Variants of a minibinder against a bacterial killer suppression protein

The starting design was a 68-residue minibinder that rested two helices against a bacterial killer suppression protein and ran an extended segment alongside one of its strands. All structures and binding outcomes described here were predicted by computation, and none was measured.

Target sequence: MARTIMNRLAVLKNAQTLSLVPATRPERRHQLTGGRGGQYAVDLVHPHRLIFVPRHKPLPRRTGGGLDTDRVTAITILEVIDYH

Starting design: PSPEIRKGVAEFAKKNPDVVKEAKEEAKAAGKDSPELIFILLLIAYAIAQASKKKAVRLDVTVELSHQ

Modelled complex:
Amino acid sequence: MARTIMNRLAVLKNAQTLSLVPATRPERRHQLTGGRGGQYAVDLVHPHRLIFVPRHKPLPRRTGGGLDTDRVTAITILEVIDYH
Amino acid sequence: PSPEIRKGVAEFAKKNPDVVKEAKEEAKAAGKDSPELIFILLLIAYAIAQASKKKAVRLDVTVELSHQ
Repeated sequence: MARTIMNRLAVLKNAQTLSLVPATRPERRHQLTGGRGGQYAVDLVHPHRLIFVPRHKPLPRRTGGGLDTDRVTAITILEVIDYH
Repeated sequence: PSPEIRKGVAEFAKKNPDVVKEAKEEAKAAGKDSPELIFILLLIAYAIAQASKKKAVRLDVTVELSHQ
């Protein structure tokens, strides 16, 4: 358990920006939708996920208005959830 | 983290010394012998254990990525 958590934390800590956090397995970084807009998740130990948001004021945005993940250098971990 | 979460993590660590040992070993192996990193690892482990019972556990912890 601790090794898996450390690997996920290491990916987050070692990524220069949010864009370098993989969207593929095992991390599966992805943006949430609906009432959780602007929140992101990565897989922890199945079935748990780590929920976080970018920690910037103002949030860095691309020309199209989406989050510029190349400029995100800090996040706030909001919660761990049991997702199935 | 809230005072309730901090207390819960402390109790979790007391009841689960093997998890504390693993967290210390992993932090040392990463070359980041930091009490803050060890605490974050324990906090996440605690949240996983609690989320198995409660479906979700709020943490509210800010992490700076490697550029800081």

The binder's second and third helices covered the target helix bearing A2, I5, M6 and L9, and the third also reached target L44, H48 and V80. Binder residues 55–66 made backbone hydrogen bonds, mostly with target residues 73–82. Each design was made from the best one so far, called the template.

Design 1 carried V61L+E64D in the binder's strand. V61 shared a backbone hydrogen bond with target I77, while E64 only grazed target K13, T73 and A74. Where these edits were made, predicted affinity was preserved, and the template stood. L61 kept the bond, which needs no particular side chain, and added packing against I77 without evident benefit.

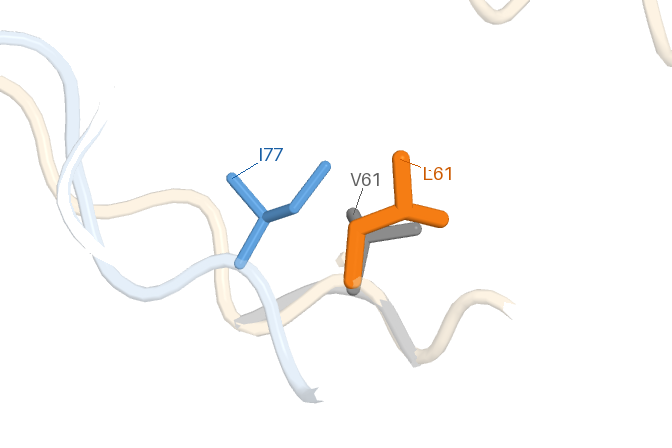
V61L beside target I77, with the old side chain in gray, the new one in orange and target residues in blue. Throughout, dashed lines are the polar contacts of just the one model drawn; the text counts only contacts that most of the models share.

Design 2 introduced A47Q in the third helix, where alanine lay against target V80. Were the binder to take on this edit, the expected result would be weaker binding, so it was dropped. The variant could not be placed reliably on the target. Glutamine may be too large and polar for this close hydrophobic contact.

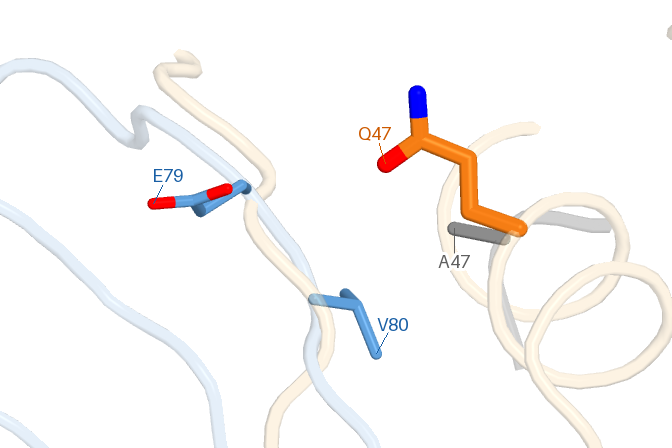
A47Q overlaid on the template's pose, near target E79 and V80.

Design 3 made E26F in the second helix, replacing a glutamate that touched target R3 and M6. For the modelled complex, this was an affinity-neutral change and was not kept. F26 met target M6 and A10 but left R3, perhaps trading one useful contact for another.

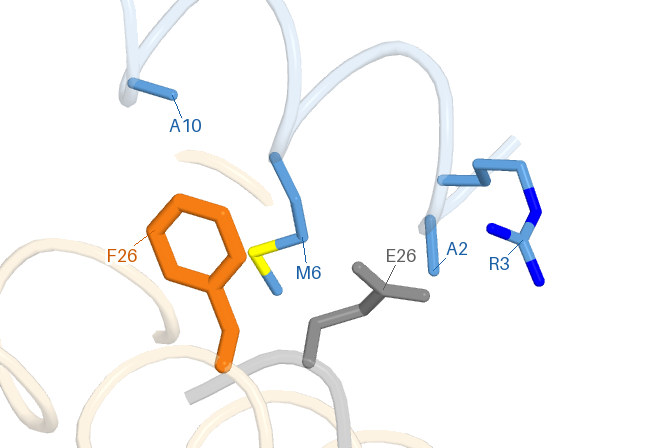
E26F with target A2, R3, M6 and A10.

Design 4 placed A27W at the next position, where alanine had no lasting contact with the target. With this edit, predicted affinity climbed, and the design became the template. W27 lay against target M6, L9 and A10. Its broad ring probably covered hydrophobic surface beyond alanine's reach, outweighing contacts lost at binder K55 and A56.

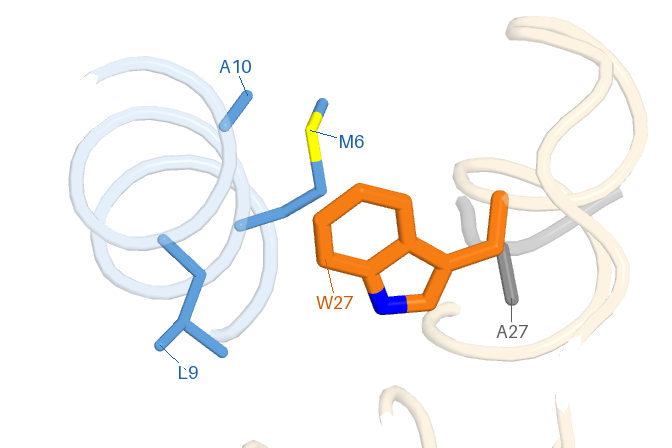
A27W with target M6, L9 and A10.

Design 5 combined L41M+I48Y+H67F. In the template, L41 touched target A2, I5 and M6, I48 sat among target M1, I5, L44, H48 and V80, and H67 met target T73. Taking on all three would be expected to leave binding unchanged, and none was retained. M41 and Y48 both lost target I5, Y48 gained target V45, and F67 found no stable partner. Gains and losses may have cancelled.

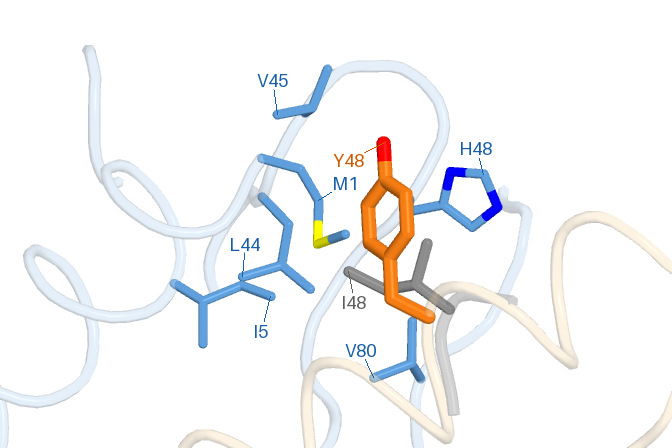
I48Y with target M1, I5, L44, V45, H48 and V80.

Design 6 introduced A23L at a second-helix position that made no consistent target contact. In the computed complex the edit was affinity-neutral, and the template stayed. L23 reached target A2, while target L9 lost binder W27 and I44 and gained L41, suggesting that packing was mainly redistributed.

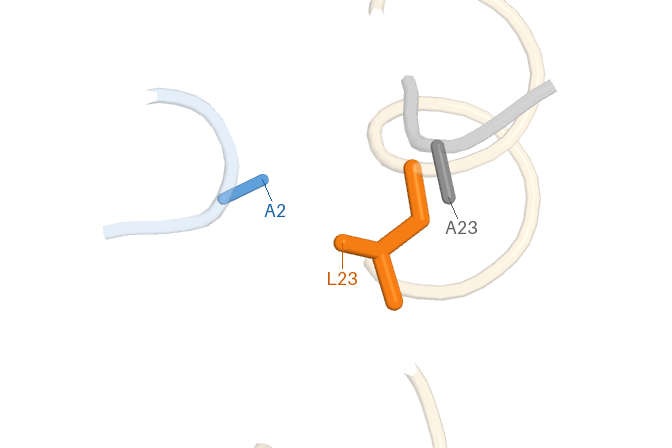
A23L beside target A2.

Design 7 carried L59V+D60S. L59 lay along target I77, L78 and E79, and the backbones of L59 and D60 hydrogen-bonded to target L78 and I77, respectively. Where both edits were made, predicted affinity held, and neither was adopted. The smaller residues kept all these contacts, consistent with a pairing that depends largely on the backbone.

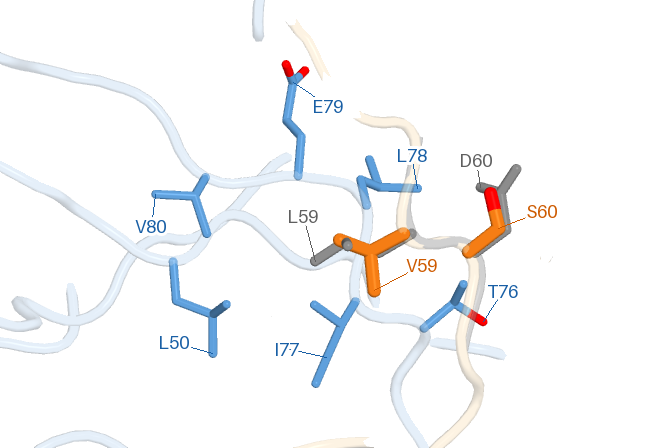
L59V+D60S with target L50 and the strand from T76 to V80.

Design 8 tested I48Y alone, replacing the isoleucine among target M1, I5, L44, H48 and V80. Were the binder to accept it, the predicted result would be no change in binding, so isoleucine stayed. Y48 gained target V45 and a hydrogen bond to target H48, but both it and binder L41 lost target I5, which may have offset the gains.

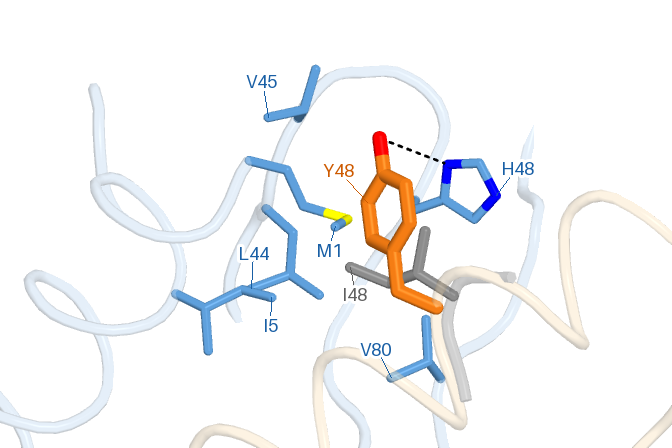
I48Y as a single edit, among target M1, I5, L44, V45, H48 and V80.

Design 9 paired L41I+S66Q. L41 contacted target A2, I5 and M6, while S66 touched target N14 and made backbone hydrogen bonds with target K13 and A15. For the modelled complex, the pair was affinity-neutral and was set aside. I41 kept leucine's partners, as suits a similar hydrophobic residue, whereas Q66 kept only the A15 bond. Binder W27 lost target M6 and L9, possibly balanced by new contacts from binder E22, E26 and L37.

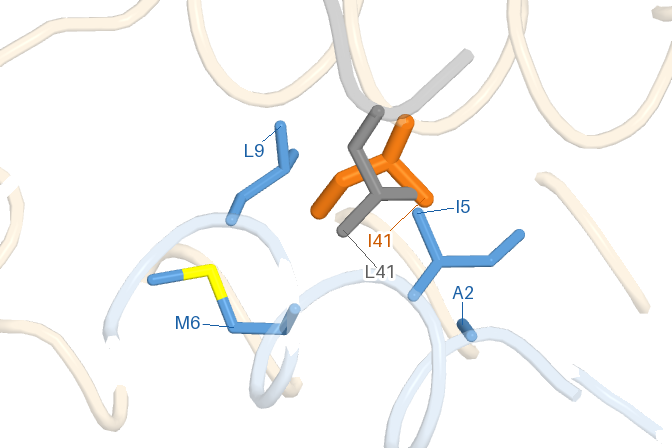
L41I with target A2, I5, M6 and L9.

Design 10 made H67S near the binder's C terminus, where histidine rested on target T73. With serine there, computed affinity was preserved, and the template remained. S67 merely brushed target Q16, suggesting that the histidine contact contributed little.

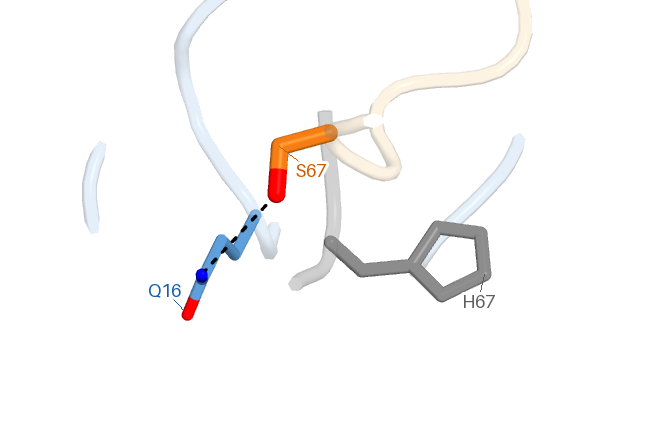
H67S near target Q16, with the old binder overlaid on the new pose.

Design 11 introduced V19F in the second helix, where valine scarcely reached target A2. Adopting it would bring no predicted change in binding, and it was not carried forward. F19 settled against A2, but an alanine probably offers a ring little surface to bury.

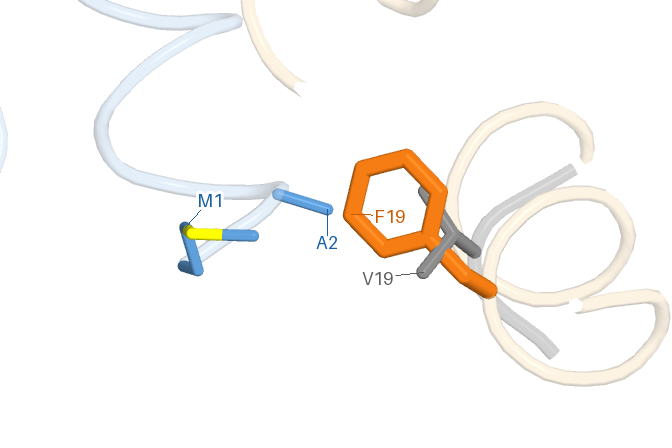
V19F beside target M1 and A2.

Design 12 carried S66A, removing the hydroxyl from the serine that met target K13, N14 and A15. In the modelled complex this was an affinity-neutral edit, leaving the template as it was. A66 kept the backbone bonds and the N14 contact, so the hydroxyl appeared dispensable.

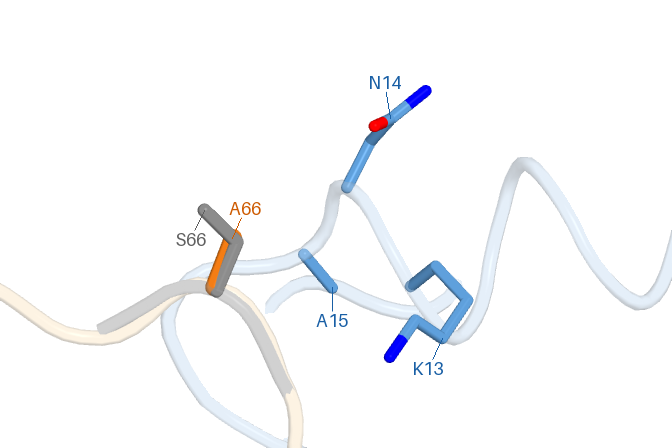
S66A with target K13, N14 and A15.

Design 13 combined L37N+T62D+S66G. L37 leaned on target K13, T62 touched target R55 and hydrogen-bonded to target T76, and S66 lay along target K13 to A15. Where these edits were made, predicted affinity rose, and all three entered the template. D62 kept threonine's contacts and formed a salt bridge with R55, which also gained one from binder E64. N37 only skimmed K13, and G66 retained the backbone bonds but lost target N14. Charge pairing with the arginine was a plausible cause, although no edit was tested alone.

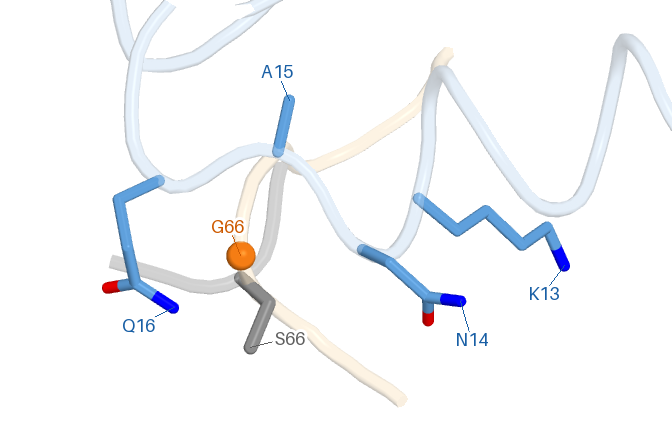
S66G with target K13, N14, A15 and Q16.

Design 14 placed K32M in the loop between the second and third helices, where lysine had no persistent target contact. Were the binder to take on this edit, the expected result would be improved binding, and it joined the template. M32 lay against target A10 and K13, while binder E22 gained a salt bridge to target R3. Flexible, uncharged methionine probably suited the A10 methyl group and the hydrocarbon stem of K13 better than another positive charge did.

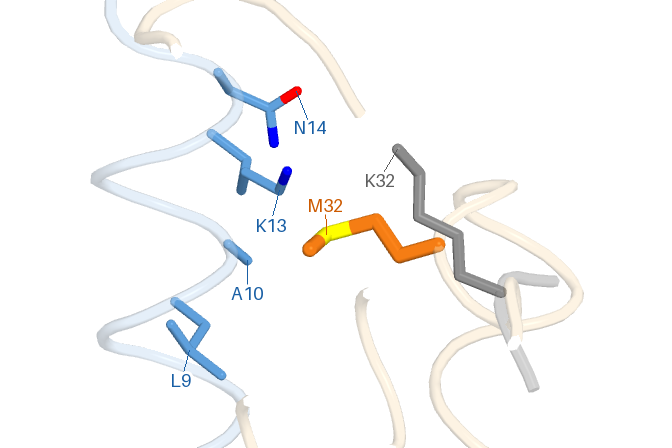
K32M with target L9, A10, K13 and N14.

Design 15 applied A23L to this newer template, in which A23 lightly touched target M6. For the modelled complex, it was a strongly affinity-reducing change and was rejected. L23 again reached target A2, but binder E22 lost its salt bridge to target R3 and its contact with M6, and binder I44 lost target L9. Because the same edit had been neutral in design 6, its cost seemed to depend on its surroundings. Leucine may have crowded a surface now occupied by both W27 and M32, though the contacts alone did not explain so large a drop.

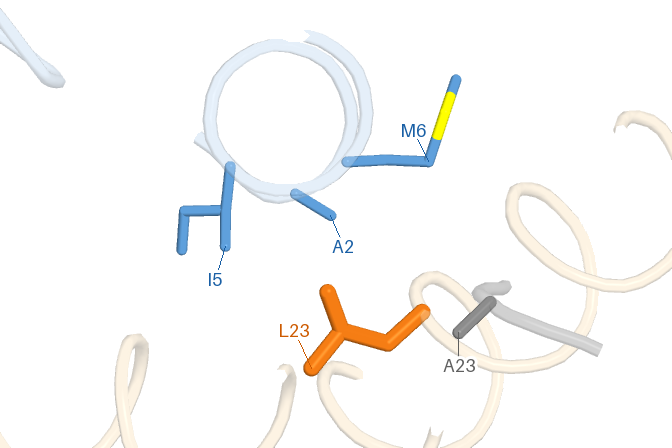
A23L with target A2, I5 and M6.

Design 16 paired A23L+W27A. In the template, A23 grazed target M6, and W27 covered target M6 and L9. Where both edits were made, predicted affinity climbed, and the design became the template. L23 now reached target I5 as well as A2, A27 hardly met M6, and binder A30 gained contact with that methionine. The E22 and I44 contacts lost in design 15 were lost here too, so they were unlikely to account for that decline by themselves. Removing the tryptophan plausibly gave L23 room to settle while M32 covered the ring's former patch, but W27A was not tested alone on this template.

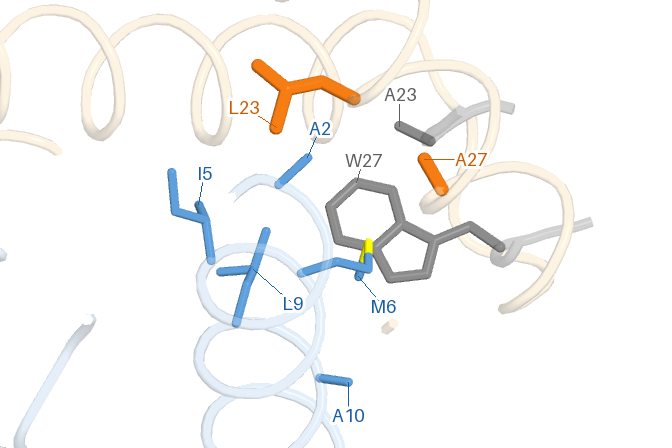
A23L+W27A with target A2, I5, M6, L9 and A10.

Design 16 was the best overall, with a confidently modelled interface and far better predicted binding than the starting design. It differed from the start by A23L+K32M+L37N+T62D+S66G, position 27 having returned to alanine.

Final design: PSPEIRKGVAEFAKKNPDVVKELKEEAKAAGMDSPENIFILLLIAYAIAQASKKKAVRLDVDVELGHQ

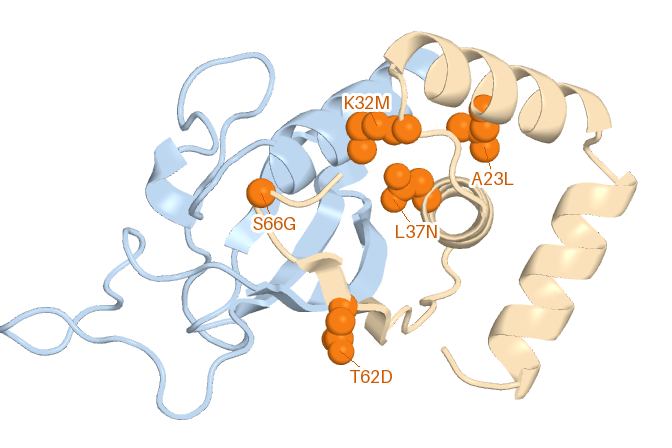
The whole final complex, with the target in pale blue, the binder in pale orange and side chains that differ from the start as orange spheres.

Overall, the predictions favored hydrophobic cover for target A2, I5, M6, L9 and A10, supplied by binder L23, M32, I40, L41 and I44. They also favored a small residue at binder position 47 against target V80, next to a large one at 48, where isoleucine and tyrosine served about equally. Binder positions 59–66 contributed backbone hydrogen bonds and tolerated several side-chain changes. Charge pairs flanked these contacts in the best design: binder E26 with target R3, binder R58 with target E79, and binder D62 with target R55. Aromatic rings at binder positions 19, 26 and 67 brought no predicted gain. The predictions argued against glutamine at 47, and against keeping bulky residues at 23, 27 and 32 all at once.